Researcher: How does a binder grip a surface made mostly of beta strands, where hydrophobic side chains lie among small polar ones and acidic loops run along the edge? That is the problem this site on ACR from Varibaculum poses to a nanobody.

The target sequence is: MKQVKKATIPLELTGLGSSEGDSKTWQLQVTLPKAIGTEDMAVPAGQSLELQLLAVAISEGVSLSVNGAARAEGKCVRCLQPLEKSLDFSLSRVYYYPEELAHLLNEVSDDSSVYADLDEAYQVQPDSRLDLEPLLIDAIVPQIPYSVLCSPDCPGLCPECGIMLAKAEAGHHHEKIDPRWSVLANLFDEQEKKDE

The starting nanobody is: QVQLVESGGGLVQAGGSLRLSCAASGFTVTNNLMAWYRQAPGKEREWVAAIIPGGDITRYADSVKGRFTISRDNAKNTVYLQMNSLKPEDTAVYYCNVKGFEGLPPGDEYWGQGTQVTVSA

Predicted starting complex, target first:
């Protein structure tokens, strides 16, 4: 018998009937125990999220839908300026009863990649609770841009001096000469000056 | 103002078909739990079918499985119930129902006035 992980963000199904088609809604505030996001941008731990939830009883488990909004924080990957992004998210997932999940996992001998997402995360717990954390992760992370930018055209930082190119004067640049051949450039310049 | 208006009911012979429509206003049918219920004279209102938010998931009462189909047209903000192979026991007032999830107060339910379906033997 596989031990079910205790819910990180529990939702009690009290009041949801077991007849197919029974439903219940919630409006909850949930404080995140851990940040949700990517290395570049995340919704920080401790943020209170206002969630609207709908659960519907179905034969294999509970269909849970979430709507919500969160504020993610990060830094522009080009200029490193801090920024925030408002994320709206919506997702529905089936949480399986343990016996249904066991059936699905036992029917797959060699092709288990389809059922990797059916791990204990999306399972109705024995005390009739659901863990909202995997649903929130799956709802929020895809809303985070792959490239976190303060603007689509961010020019970034000057690689030589670190100045923000958006604030630099027009024509900003540095002349970079390989030290090994800079001596040769000086010799050519000295030859030209003698003609003067 | 939230409003649900059913239409398409009528008198039909056993074995026939009807399509009920539920036009919604004051909210969108997208991503709310939309359902059909029915009530025969002297009986309690019973659930018939639902379309669950998050795609094409539909569910039906056992008494209508294989005969009735619920669907949704988001552009027309309308939910349908296609009723085939009708039986006299399908005779009832049919009601459209929404349970609020998006754009409605959570947990609020709204009902239409109903449309009569009568199936003669």
């Amino acid at each position: 018998m596989k031990q079910v992980k205790k819910a990180t963000i529990p939702l009690e199904l009290t009041g949801l009937g077991s007849s197919e088609g029974d439903s219940k809604t919630w409006q909850l505030q949930v404080t995140l125990p851990k940040a949700i996001g990517t290395e570049d941008m995340a919704v920080p731990a401790g943020q209170s999220l206002e969630l609207q939830l709908l659960a519907v009883a179905i034969s294999e488990g509970v269909s849970l839908s979430v709507n919500g909004a969160a504020r993610a924080e990060g830094k522009c990957v080009r200029c490193l300026q801090p920024l925030e992004k408002s994320l709206d998210f919506s997702l529905s997932r089936v949480y399986y009863y343990p016996e249904e999940l066991a059936h699905l996992l036992n029917e797959v001998s060699d092709d288990s990649s389809v059922y990797a997402d059916l791990d204990e995360a999306y399972q109705v717990q024995p005390d009739s609770r659901l863990d909202l954390e995997p649903l929130l992760i799956d709802a929020i992370v895809p809303q985070i841009p792959y490239s976190v930018l303060c603007s689509p055209d961010c020019p970034g930082l000057c690689p030589e001096c670190g100045i923000m190119l958006a604030k630099a004067e027009a024509g900003h640049h540095h002349e970079k000469i390989d030290p090994r051949w800079s001596v040769l450039a000086n010799l050519f310049d000295e030859q030209e000056k003698k003609d003067e | 103002q939230v409003q649900l208006v059913e239409s398409g009911g009528g008198l039909v012979q056993a074995g026939g078909s009807l399509r009920l429509s539920c036009a919604a206003s004051g909210f969108t049918v997208t991503n709310n739990l939309m359902a059909w219920y029915r009530q025969a004279p002297g009986k309690e209102r019973e659930w018939v079918a639902a379309i669950i938010p998050g795609g094409d998931i539909t569910r039906y009462a056992d008494s209508v499985k294989g005969r009735f189909t619920i669907s949704r047209d988001n552009a027309k903000n309308t939910v349908y119930l296609q009723m085939n192979s009708l039986k006299p026991e399908d005779t009832a007032v049919y009601y459209c129902n929404v349970k609020g999830f998006e754009g409605l107060p959570p947990g609020d339910e709204y009902w239409g006035q109903g449309t009569q379906v009568t199936v003669s033997a």

Modeller: Every structure and binding effect we discuss is computed, not measured. Numbering runs sequentially along each chain, with no antibody scheme. Each round compares one substitution with the incumbent, the best design so far.

Researcher: In the binder's CDR3, G100 only grazes target T25. How would G100Y change engagement?

Modeller: It is predicted to weaken engagement. The tyrosine also just brushes T25, so its bulk buys nothing. The loop may need glycine's backbone freedom here.

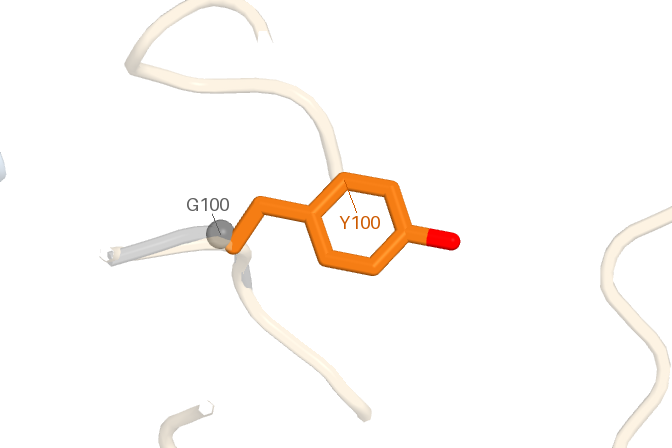
G100Y, with no target residue near enough to draw; close-ups show the old side chain in gray, the new in orange and target residues in blue. The close-ups each come from a single predicted structure, whose polar contacts are dashed; some don't hold up in repeat predictions, and the text doesn't count them.

Researcher: Next door, K99 hydrogen-bonds to target S23 and rests against T25. Is K99P good or bad for binding?

Modeller: Very bad, by the prediction, and the variant has no reliable placement on the target. Proline cannot donate that hydrogen bond and restricts the backbone; either could explain the loss.

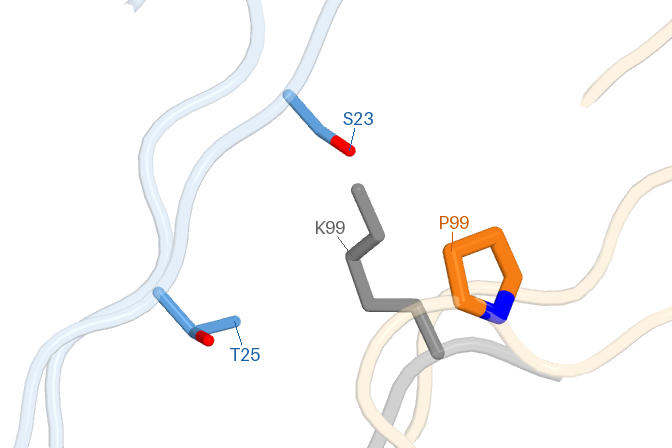
K99P laid onto the earlier design's pose, with target S23 and T25.

Researcher: Also in CDR3, F101 lies across target Q52, L53, L54, S65, V66 and N67. Does F101H make a better, worse or equivalent binder?

Modeller: A worse one in the model. Histidine keeps Q52, L53, V66 and N67 but loses L54 and S65. Its smaller, more polar ring probably covers this patch less well.

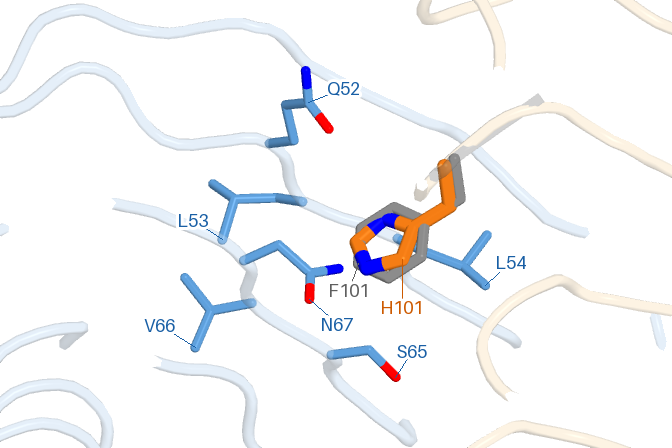
F101H with target Q52, L53, L54, S65, V66 and N67.

Researcher: What would F101L do to engagement at that same patch?

Modeller: Predicted engagement weakens sharply, and no dependable pose emerges. Leucine is hydrophobic too, which suggests that phenylalanine's broad, flat shape also matters.

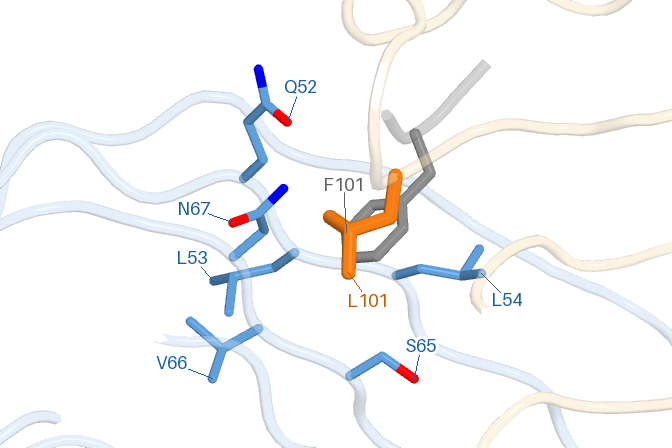
F101L with target Q52, L53, L54, S65, V66 and N67.

Researcher: Back at the glycine that skims target T25, is G100N good or bad?

Modeller: It is computed to be very bad, with the binding geometry left uncertain. Both a large aromatic and a small polar side chain fall short, consistent with a need for glycine, though the contacts don't explain why asparagine fares worse.

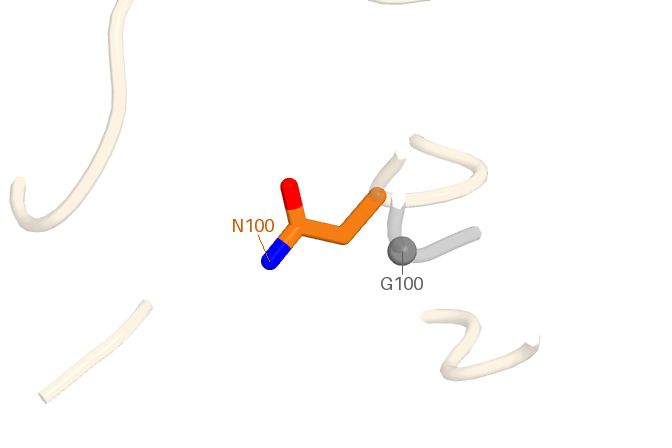
G100N, with no target residue near enough to draw.

Researcher: Evaluate F101I, again replacing the ring that spans the target's Q52 and N67 strands.

Modeller: A worse binder is predicted, with no trustworthy pose to inspect. All three replacements trail phenylalanine, so the patch seems to want both aromatic breadth and hydrophobicity.

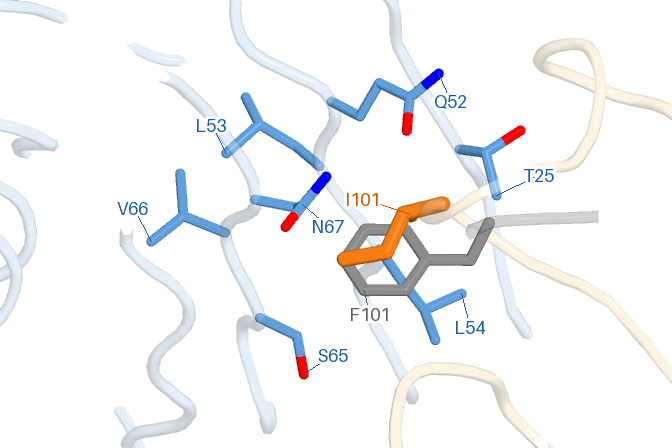
F101I with target T25, Q52, L53, L54, S65, V66 and N67.

Researcher: In CDR1, L33 nestles against target L54 and V56. How would L33M affect engagement?

Modeller: It weakens modelled engagement, and the docking becomes unsure. Methionine is longer and more flexible, and may fit this hydrophobic pair less snugly. The starting design remains the incumbent.

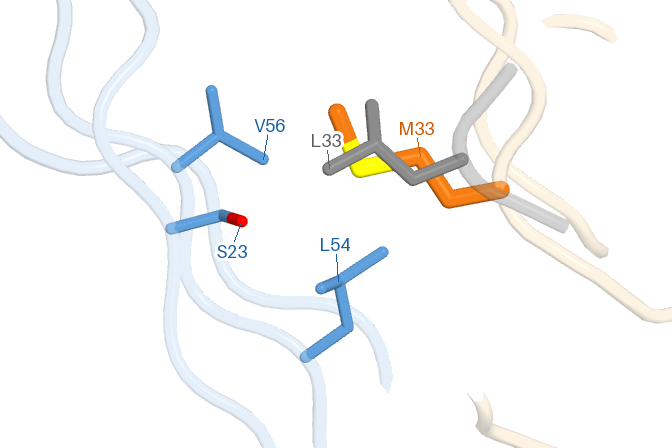
L33M with target S23, L54 and V56.

Researcher: G55, in CDR2, makes no lasting contact with the target. Good or bad: G55L?

Modeller: Good, the prediction says. Leucine reaches target S92 and R93, probably adding buried surface along a further strand; arginine's stem can partner a hydrophobic group. G55L enters the incumbent.

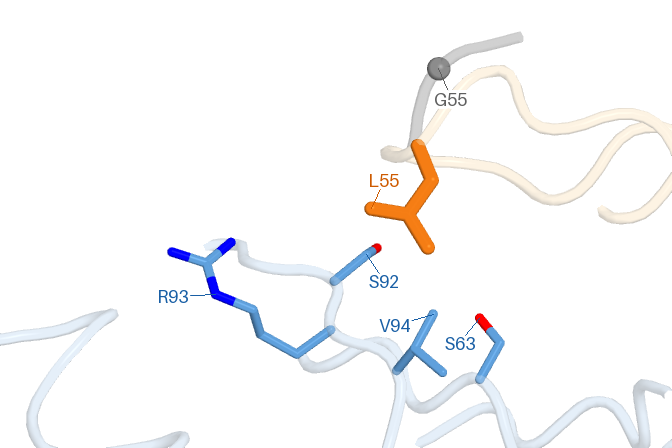
G55L with target S63, S92, R93 and V94.

Researcher: In this incumbent, CDR3's P106 sits only lightly against target T25, Q27 and Q52. Is P106I better, worse or equivalent?

Modeller: It is expected to bind better. Isoleucine makes firm contact with all three, likely by covering threonine's methyl group and the glutamines' methylenes. It is carried forward with G55L.

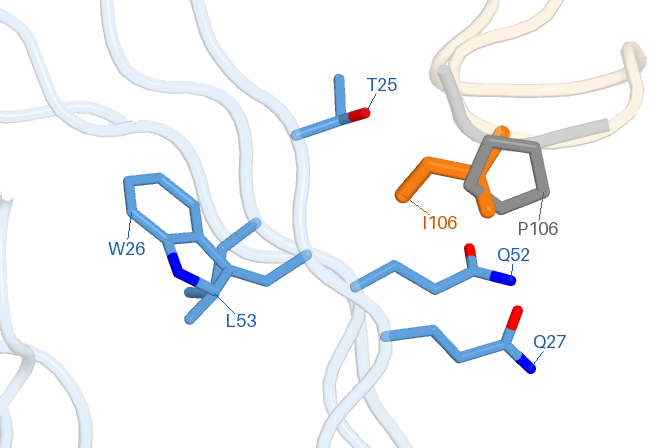
P106I with target T25, W26, Q27, Q52 and L53.

Researcher: R59, in CDR2, touches target E20 and I58 and forms salt bridges with E20 and E60. What does R59L do to engagement?

Modeller: It strengthens predicted engagement. Leucine keeps only the I58 contact. Exposed salt bridges often gain little over hydration, so a compact hydrophobic partner for I58 may be worth more. R59L joins the incumbent.

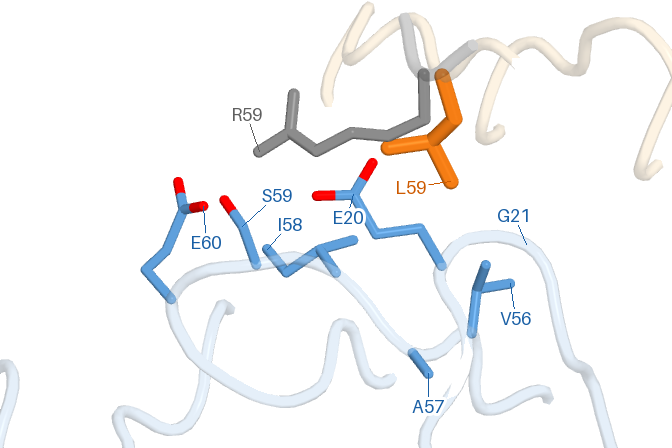
R59L with target E20, G21, V56, A57, I58, S59 and E60.

Researcher: Binder L33 still contacts target L54 and V56. Is L33M good or bad on this background?

Modeller: Bad again in the prediction. Methionine holds V56 but trades L54 for S23. Exchanging a hydrophobic neighbour for a polar one plausibly accounts for the loss.

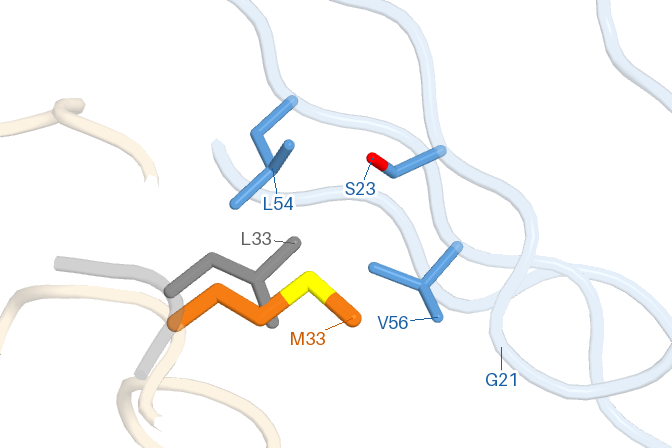
L33M with target G21, S23, L54 and V56.

Researcher: CDR2's I52 now leans on target V56 and S63. How do you evaluate I52N?

Modeller: Roughly equivalent in computed binding. Asparagine gives up V56, hydrogen-bonds to S63 and touches S92. Elsewhere, binder I57 gains S92 and L59 gains V56 and S63, while L55 loses S92 and framework K65 loses a salt bridge to target E20. These changes seem to cancel, and the incumbent keeps I52.

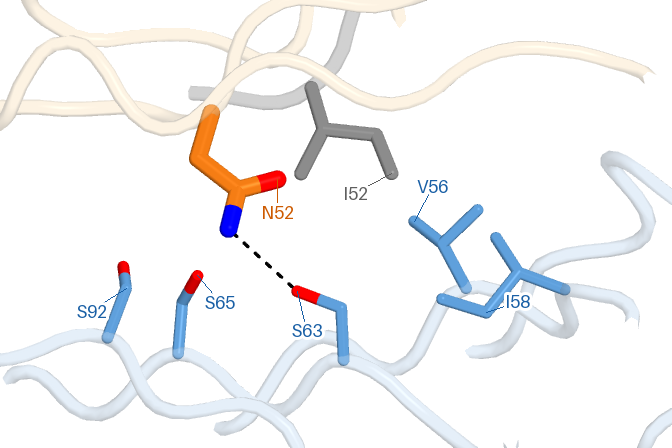
I52N with target V56, I58, S63, S65 and S92.

Researcher: The incumbent's I106 now lies mainly against target T25 and Q52. Would I106V alter engagement?

Modeller: Predicted engagement is essentially unchanged. Valine retains both contacts, so isoleucine's extra carbon appears dispensable. With no clear gain, I106 stays.

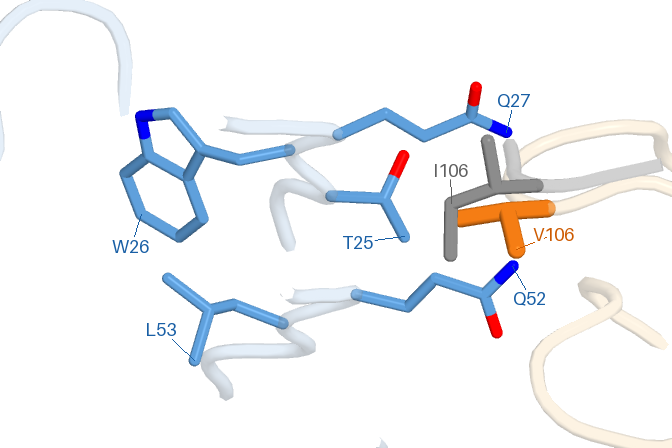
I106V with target T25, W26, Q27, Q52 and L53.

Researcher: P53, in CDR2, touches target L54, and its backbone hydrogen-bonds to S92. Is P53I good or bad?

Modeller: Bad for modelled binding. Isoleucine has no persistent target contact, and binder I52 also slips off S63. Proline probably holds the loop in a shape that supports these interactions.

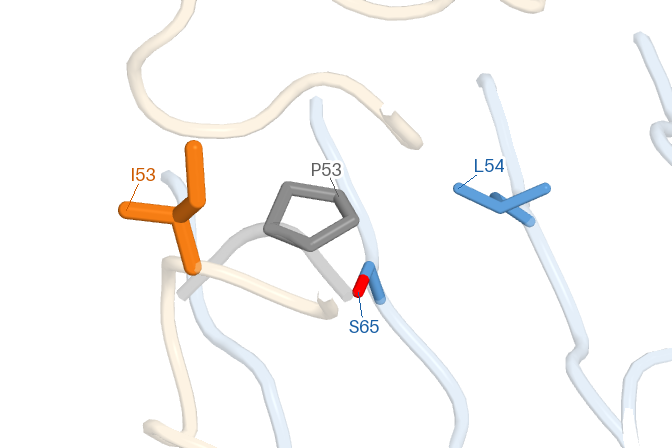
P53I with target L54 and S65.

Researcher: What about L33I, at the leucine that meets target L54 and V56: better, worse or equivalent?

Modeller: Far worse, as predicted. Isoleucine keeps only L54. Binder I52 loses V56 and S63, and P53 loses L54. L59 gains V56 and S63, and D62 gains a backbone hydrogen bond to E20, without making up the difference. Branching nearer the backbone may disturb how CDR2 sits. As with methionine, leucine's particular shape seems to matter.

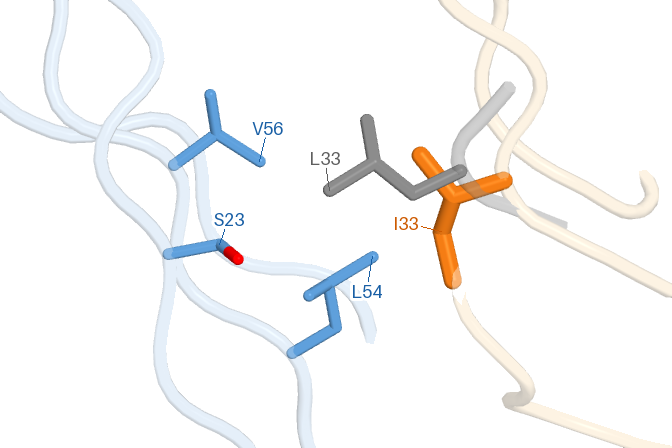
L33I with target S23, L54 and V56.

Researcher: Which design is best overall?

Modeller: The one carrying G55L/P106I/R59L. It is predicted to bind far better than the start, with a confidently modelled interface.

Its sequence is: QVQLVESGGGLVQAGGSLRLSCAASGFTVTNNLMAWYRQAPGKEREWVAAIIPGLDITLYADSVKGRFTISRDNAKNTVYLQMNSLKPEDTAVYYCNVKGFEGLPIGDEYWGQGTQVTVSA

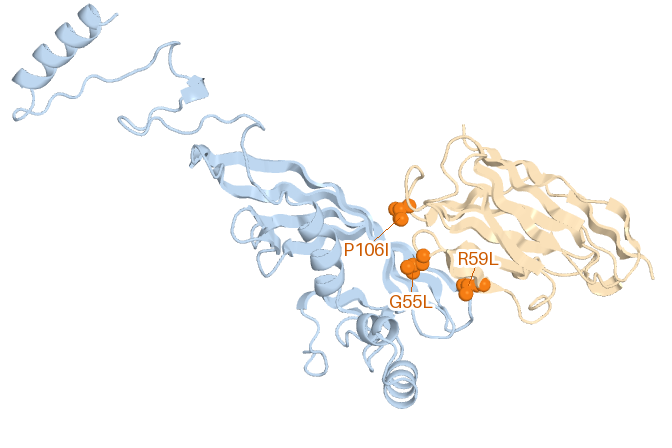
The final complex, with the target in pale blue, the binder in pale orange and side chains that differ from the start as orange spheres.

Researcher: So what does this target want from a binder?

Modeller: The predictions favor a closely fitted hydrophobic centre: binder L33 against target L54 and V56, and F101 spanning the target's Q52 and N67 strands. They also favor keeping K99 for its bond to target S23, and G100 and P53, probably for loop shape. Framework W47 against target E20 and G21, and K65 paired with E20, contribute contacts but remain untested.

Around that centre, they favor aliphatic side chains: leucine at binder 55 for target S92 and R93, leucine at 59 for I58, and isoleucine or valine at 106 for T25 and Q52. Binder position 52 accepts isoleucine or asparagine. They argue against smaller substitutes for F101, reshaping L33, proline at 99, adding a side chain at 100, and keeping R59 merely for its salt bridges.